User: A phenylalanine sits on a strand of my target, a CobW C-terminal domain-containing protein from Bacillota, with a tyrosine, a phenylalanine and an arginine from an 84-residue minibinder gathered around it. What does this site want from a binder?

Target, possibly one domain of the protein: MHEAAVSRTVELRPPHPLSAGELEGIVSRLLLRLAEGLSIKGVVPGHIKAFVAEGEPYAAFSCTKPGKVVTRASKDWSGSVFLKPSLSLNVVVFGPAKDEVENLVEKCLVDLPQ

Starting binder: MSERSREFREALARLVETLEEWERRNGLSRGFAYFARELGEELFEKMPSDLDRRAALLFVRQLSRDVGGEYRPAIDAFEDALRR

Computed backbone of the complex, before any changes:
Amino acid sequence: MHEAAVSRTVELRPPHPLSAGELEGIVSRLLLRLAEGLSIKGVVPGHIKAFVAEGEPYAAFSCTKPGKVVTRASKDWSGSVFLKPSLSLNVVVFGPAKDEVENLVEKCLVDLPQ
Amino acid sequence: MSERSREFREALARLVETLEEWERRNGLSRGFAYFARELGEELFEKMPSDLDRRAALLFVRQLSRDVGGEYRPAIDAFEDALRR
């Protein structure tokens, strides 16, 4: 029926330097909110992916159902501190109208440290 | 590896290089190049679901709209490879 692809890139500006764990928490909560708002019958019909980096350290996140975020990170991620990390978000879903997906994404992004 | 698989890998490699350059020129991180690589690798040598292939096509279509200009031919070439 409907198909939507939404991509955004934002620079996070936290009020203090973030540990890897803190940043993981922020990004995981973002993906879970999106999954909750976009899931149908307990499954995201598509994918929700994020990539976070500041220089070489990076982590990639994906969520295909509410309540579960899969994370893969570079070797130097866990020991890094983040001042102004870049977040790239890609949402592809089938079912919701594009405007609905865009509005949800923008609403969720407003709550990030900026 | 089949010729089709080799052609797909080559198209994917060109897309990733193109996105890395576009992102670098625009002061962006390497996130979209990473997404492209991950999607292409997941589709390579697997029996992807129709949903996975359609999701990849939508992502590539969105990239073509956002990136534009001189980078579009590499994106379009990868889209063509996906459709085959």
């Amino acid at each position: 029926m409907h198909e939507a692809a939404v991509s955004r890139t934002v620079e996070l500006r936290p009020p203090h330097p973030l540990s890897a764990g803190e940043l993981e928490g922020i990004v995981s909560r973002l993906l879970l909110r999106l999954a909750e708002g976009l899931s149908i019958k307990g499954v995201v019909p598509g994918h929700i992916k994020a990539f976070v980096a500041e220089g070489e350290p990076y982590a990639a996140f994906s969520c295909t159902k509410p309540g579960k975020v899969v994370t893969r990170a570079s070797k130097d991620w866990s020991g890094s501190v983040f001042l102004k990390p870049s977040l790239s978000l890609n949402v592809v879903v089938f079912g919701p109208a594009k405007d609905e997906v865009e509005n949800l994404v923008e609403k969720c992004l407003v709550d990030l440290p900026q | 590896m089949s010729e089709r698989s080799r052609e797909f890998r080559e198209a994917l490699a060109r897309l990733v290089e193109t996105l890395e350059e576009w992102e670098r020129r625009n002061g962006l991180s390497r996130g979209f190049a990473y997404f492209a690589r991950e999607l292409g690798e997941e589709l390579f040598e697997k029996m992807p679901s129709d949903l996975d292939r359609r999701a990849a096509l939508l992502f590539v279509r969105q990239l073509s709209r956002d990136v534009g200009g001189e980078y579009r031919p590499a994106i379009d070439a990868f889209e063509d490879a996906l459709r085959r």

Expert: That residue is target F51, part of a sheet covered by binder helices 2 and 3. Helix 2 lies over target K49 and F51, and helix 3 over target E3, V92 and F94. Every structure and outcome here reflects a computed view of the interface, with nothing measured in a lab. Each candidate carries binder substitutions and is compared with the reference, the best design so far.

User: What does L58V do in helix 3?

Expert: L58V is predicted to diminish binding. Valine keeps leucine's contacts with target E3, V92 and F94, but binder R54 loses its salt bridge to target E3. The shorter side chain may fill this largely hydrophobic patch less well.

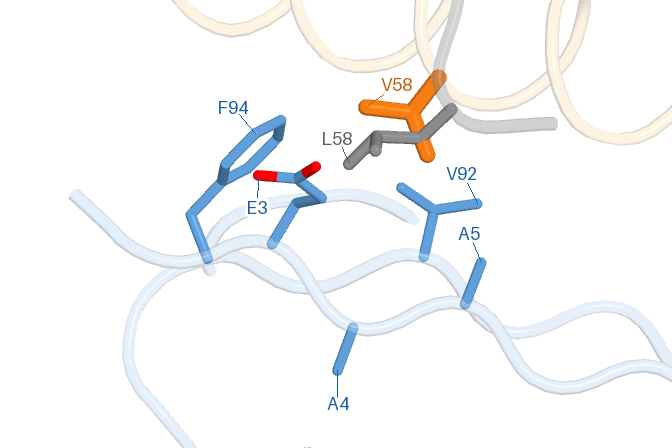
L58V is shown with the old side chain in gray, the new one in orange, and target E3, A4, A5, V92 and F94 in blue. Only one of the repeated predictions is pictured each time, with dashes for its possible hydrogen bonds; the text goes by what most predictions agree on, which may be fewer bonds.

User: And L58H at the same position?

Expert: With L58H, the modelled interaction gets much weaker. Leucine rests against target E3, V92 and F94, whereas the histidine candidate cannot be placed reliably. A polar ring probably suits those valine and phenylalanine neighbors poorly.

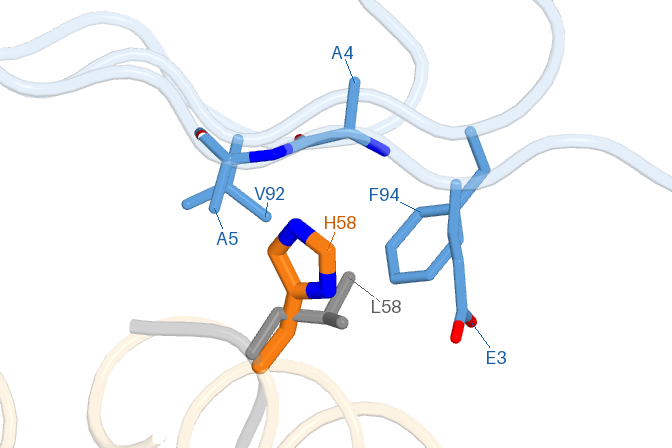
L58H is overlaid on the reference pose beside target E3, V92 and F94.

User: How does L39I fare in helix 2?

Expert: L39I comes out ahead in the prediction and becomes the reference. Isoleucine keeps the contact with target H47 and also reaches target K49. Binder L58 gains target A4 and A5, and binder Q62 hydrogen-bonds to target N90. Binder R30 loses a backbone hydrogen bond to target E56, and R54 its bridge to target E3. The new branching may subtly reseat both helices.

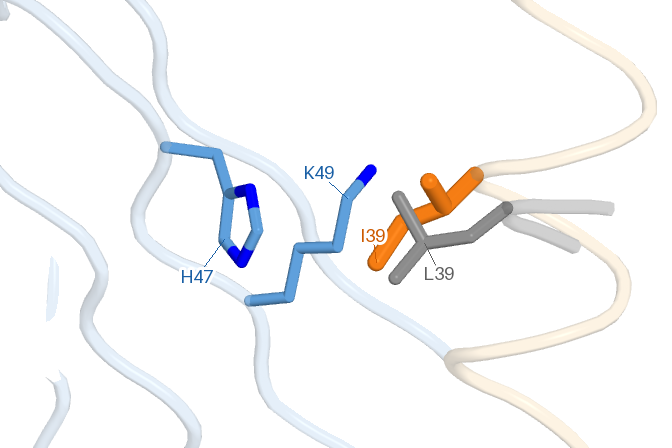
L39I appears with target H47 and K49.

User: What about E42D, further along that helix?

Expert: E42D is predicted to be harmless, with no real gain, so the reference stays. Glutamate forms a salt bridge with target K49, which the shorter aspartate hardly reaches. That bridge seems dispensable here, perhaps because binder E38 pairs with the same lysine.

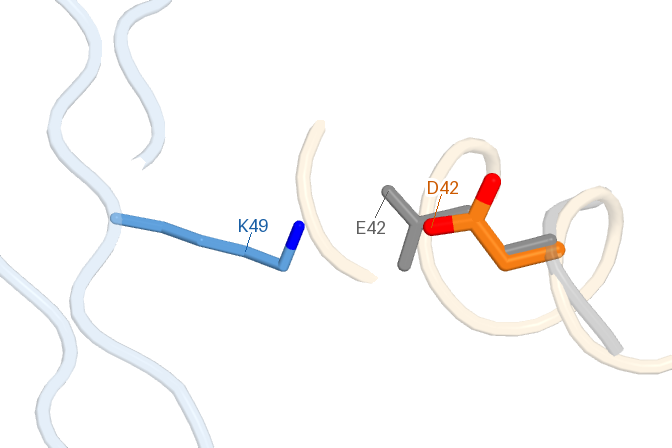
E42D is drawn beside target K49.

User: What happens with G31T+R54I, one in each helix?

Expert: Predicted affinity decreases sharply with G31T+R54I. Glycine only grazes target F51 and S88; threonine settles against S88, while binder S29 and F35 lose their hold on that serine. Isoleucine gives up arginine's contact with target F94. Binder E38 and L51 gain contacts, apparently without compensating, and either substitution could be responsible.

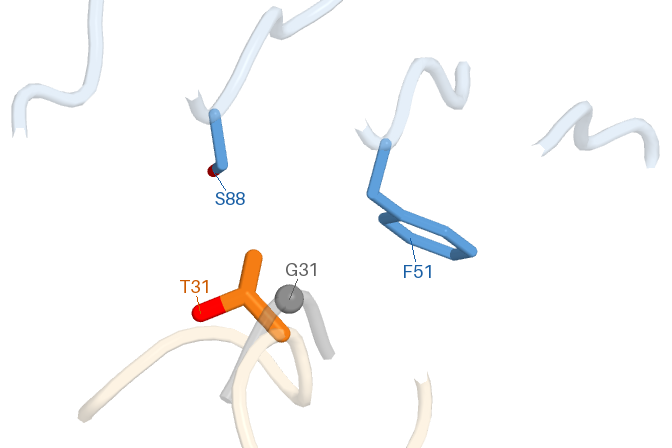
G31T is shown near target F51 and S88.

User: And Y34V+F35Y in helix 2?

Expert: Y34V+F35Y comes out far behind in the prediction, with no dependable binding arrangement. In the reference, binder Y34 covers target F51, Y58 and A60, while F35 lies across target K49, A50, F51, S88, L89 and N90. Removing one ring and adding a hydroxyl to the other may disrupt this aromatic cluster, though their effects cannot be separated.

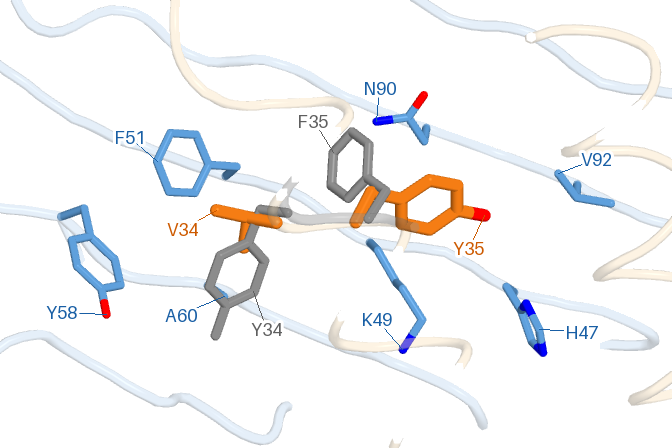
Y34V+F35Y appears among target K49, F51, Y58, A60 and N90.

User: How about E42Y+R54V?

Expert: E42Y+R54V is predicted to be very harmful. Tyrosine drops the salt bridge to target K49 and finds no lasting partner, while valine still meets target F94. Binder I39, L58 and Q62 also lose contacts. Since E42D weakens the same bridge harmlessly, its loss alone is an unlikely explanation.

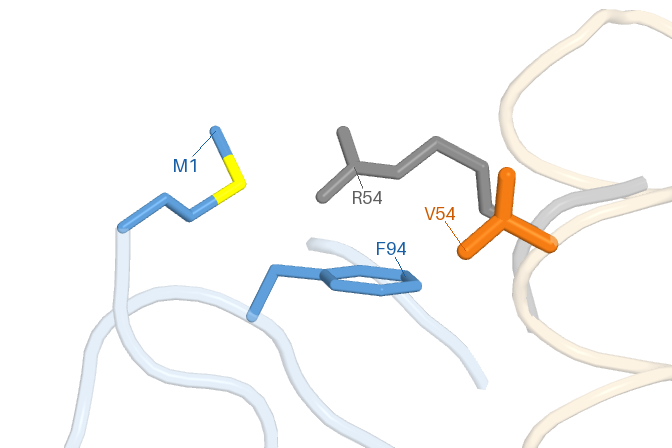
R54V is drawn with target M1 and F94.

User: What does S29E+E38I do?

Expert: The modelled interaction gets far weaker with S29E+E38I. Binder S29, in the loop before helix 2, hydrogen-bonds to target S88 in the reference, and E38 pairs with target K49. The candidate's placement is too uncertain to read new contacts. Glutamate may fit the serine's place badly, or a beta-branched isoleucine may sit awkwardly in the helix.

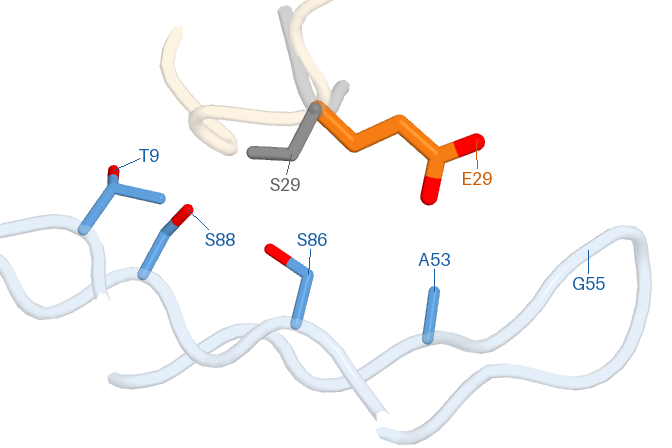
S29E is overlaid on the reference pose near target A53, G55, S86 and S88.

User: And F35H+Q62W?

Expert: F35H+Q62W is predicted to diminish binding greatly. Histidine stays against target K49, A50 and N90 and hydrogen-bonds to the target S88 backbone, but loses target F51 and L89. In helix 3, tryptophan leans on target A5 and S7 without glutamine's hydrogen bonds to target S7 and N90. Reduced hydrophobic cover and those missing bonds could both matter.

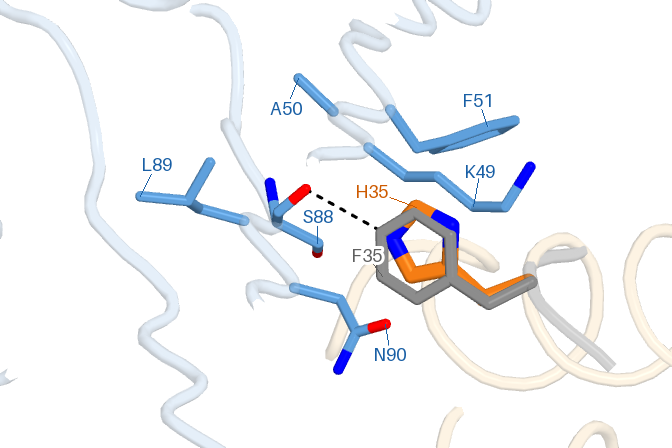
F35H is shown among target K49, A50, F51, S88, L89 and N90.

User: What comes of G31A+E38M in helix 2?

Expert: G31A+E38M is predicted to boost binding, and both substitutions join L39I in the reference. Alanine rests on target F51, which glycine only brushes. Methionine trades the salt bridge with target K49 for packing against that lysine and target A60. Binder Y34 leaves target A60 and hydrogen-bonds to target Y58, binder E41 pairs with target R72, and binder E42 hydrogen-bonds to target S62. Added nonpolar contact and alanine's preference for helices may contribute, but neither substitution is tested alone.

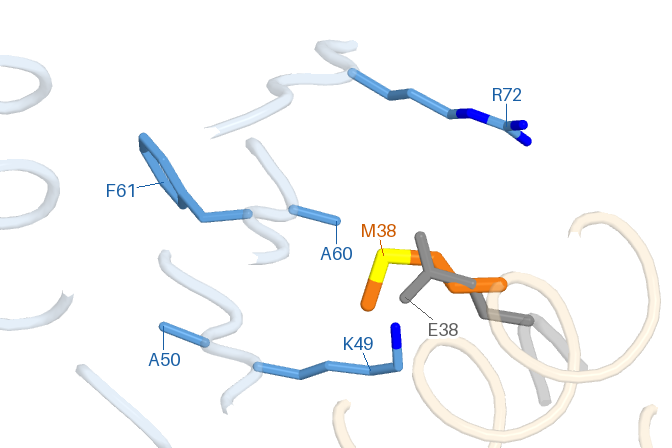
E38M appears with target K49, A60, F61 and R72.

User: How does I39L+L58I fare?

Expert: Predicted affinity increases with I39L+L58I, making this the reference. The restored leucine at binder position 39 only skims target H47 and K49, while I58 adds target V93 to the contacts with E3, V92 and F94. Binder D52 gains a hydrogen bond to target H47, R54 regains its bridge to target E3, and M38 shifts from target K49 toward V70. Binder R65 also stops crowding the like-charged target K98. Isoleucine may fit the strand more closely, but the gain belongs to the pair.

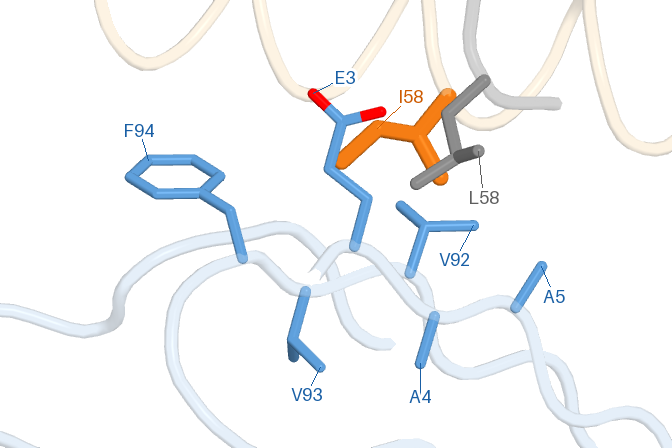
L58I is drawn with target E3, V92, V93 and F94.

User: What about R37I+R61L, one in each helix?

Expert: R37I+R61L falls far behind in the prediction. Isoleucine reaches target R72, where binder R37 has no steady partner, but leucine removes the R61 salt bridge to target E3. Binder R54 loses its bridge there too, and S29 and D52 lose hydrogen bonds. Leaving target E3 without those arginine partners is a plausible cost, though the pair leaves the cause open.

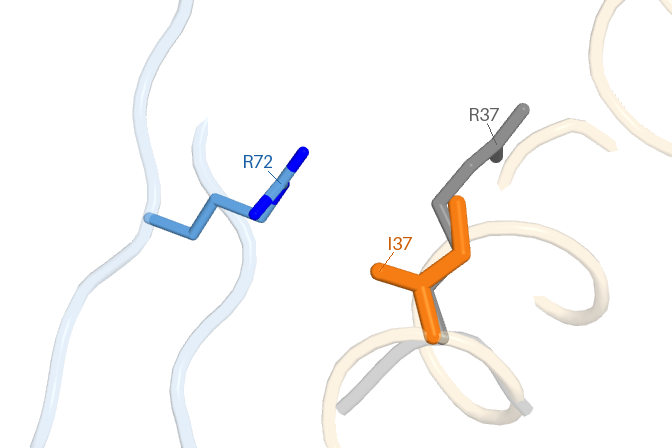
R37I is shown beside target R72.

User: And L39G?

Expert: The modelled interaction gets weaker with L39G. Leucine lightly touches target H47 and K49, and glycine retains only a faint contact with the lysine. Binder M38 loses target V70, although F35 regains target S88. Glycine may loosen the helix or leave a gap.

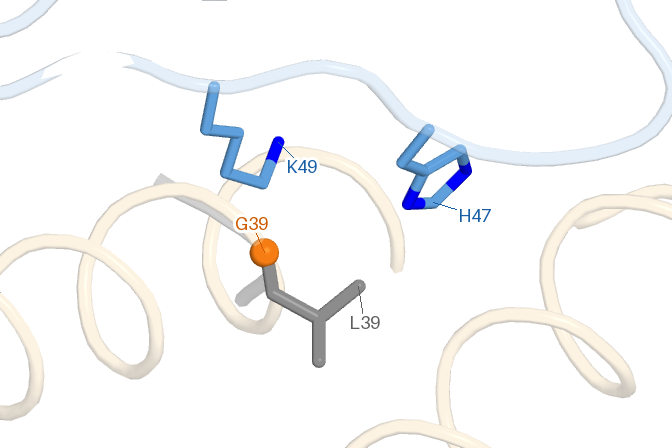
L39G appears near target H47 and K49.

User: What does D52H do in helix 3?

Expert: D52H is predicted to be harmful. Aspartate hydrogen-bonds to target H47, whereas histidine merely grazes target T64. Binder F59 and F35 gain contacts, but S29, R54 and A55 lose theirs with target S88, E3 and H47, respectively. A short hydrogen-bond acceptor seems better suited to the target histidine.

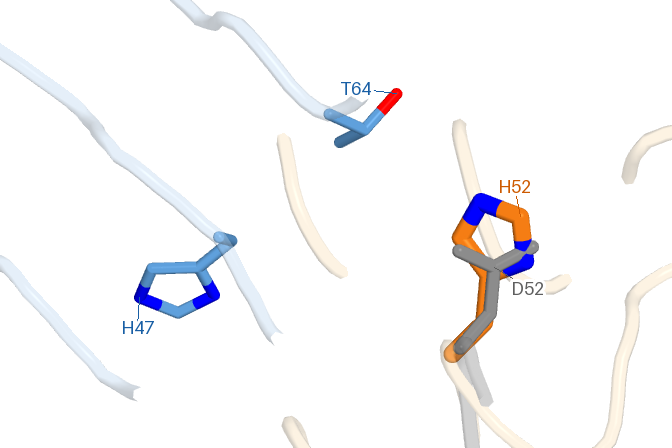
D52H is drawn with target H47 and T64.

User: How about F59Q in the same helix?

Expert: Predicted affinity decreases steeply with F59Q, and no trustworthy placement emerges. The phenylalanine makes only slight contact with target N90 and V92, so its contacts do not explain the size of the drop. It may support the binder's own core in a way that polar glutamine cannot.

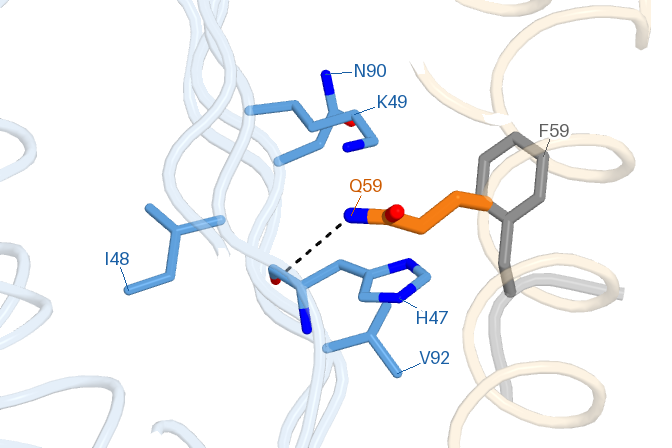
F59Q is shown near target H47, K49, N90 and V92.

User: And F32L in helix 2?

Expert: F32L is predicted to diminish binding severely. Phenylalanine just brushes target S7 and N90, and leucine holds no consistent contact. Binder S29, D52 and R54 lose their polar links to target S88, H47 and E3. Such scattered losses suggest that the ring helps position the helices.

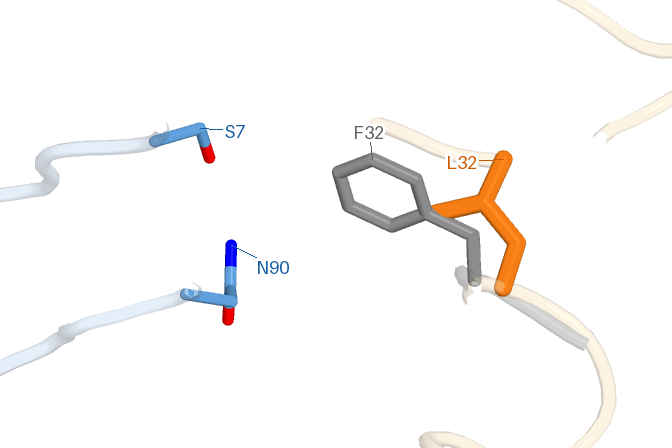
F32L appears with target S7 and N90.

User: Which design is best overall, and what does it teach?

Expert: The best carries G31A+E38M+L58I, with position 39 back to leucine. It comes out far ahead of the start in the prediction, and its interface is modelled with confidence.

Final binder: MSERSREFREALARLVETLEEWERRNGLSRAFAYFARMLGEELFEKMPSDLDRRAALIFVRQLSRDVGGEYRPAIDAFEDALRR

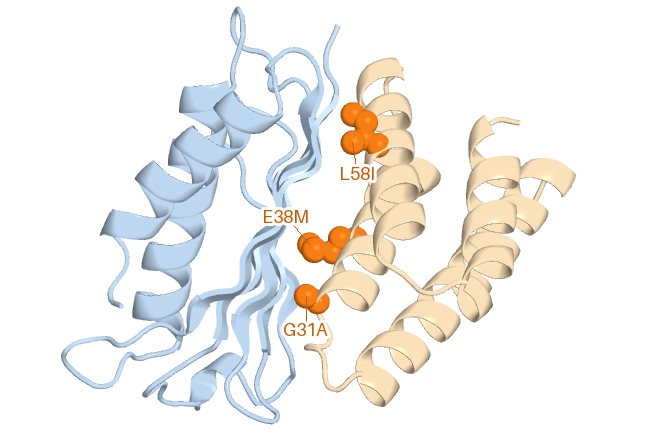
The whole complex shows the target in pale blue and the binder in pale orange, with the side chains of G31A+E38M+L58I as orange spheres.

The predictions favor a nonpolar center laid across the target's sheet. Around target F51, that means aromatic rings at binder positions 34 and 35 and a small alanine at 31, together with a flexible methionine at 38 reaching target A60 and V70. Over target V92 and F94, they favor leucine or isoleucine at binder position 58.

Around that center, the favored design supplies matching polar partners: binder R54 and R61 for target E3, D52 for target H47, S29 for target S88, Q62 for target N90, and E41 for target R72. Binder E42 pairs with target K49, though aspartate is tolerated while E38 is present.

The predictions also favor keeping binder F32, F59 and a sizable aliphatic residue at 39, however little they touch the target. They argue against valine or histidine at binder position 58, glycine at 39 and histidine at 52. On the less direct evidence of paired substitutions, they also discourage disturbing the rings at 34 and 35, or replacing the arginines facing target E3 with hydrophobic residues.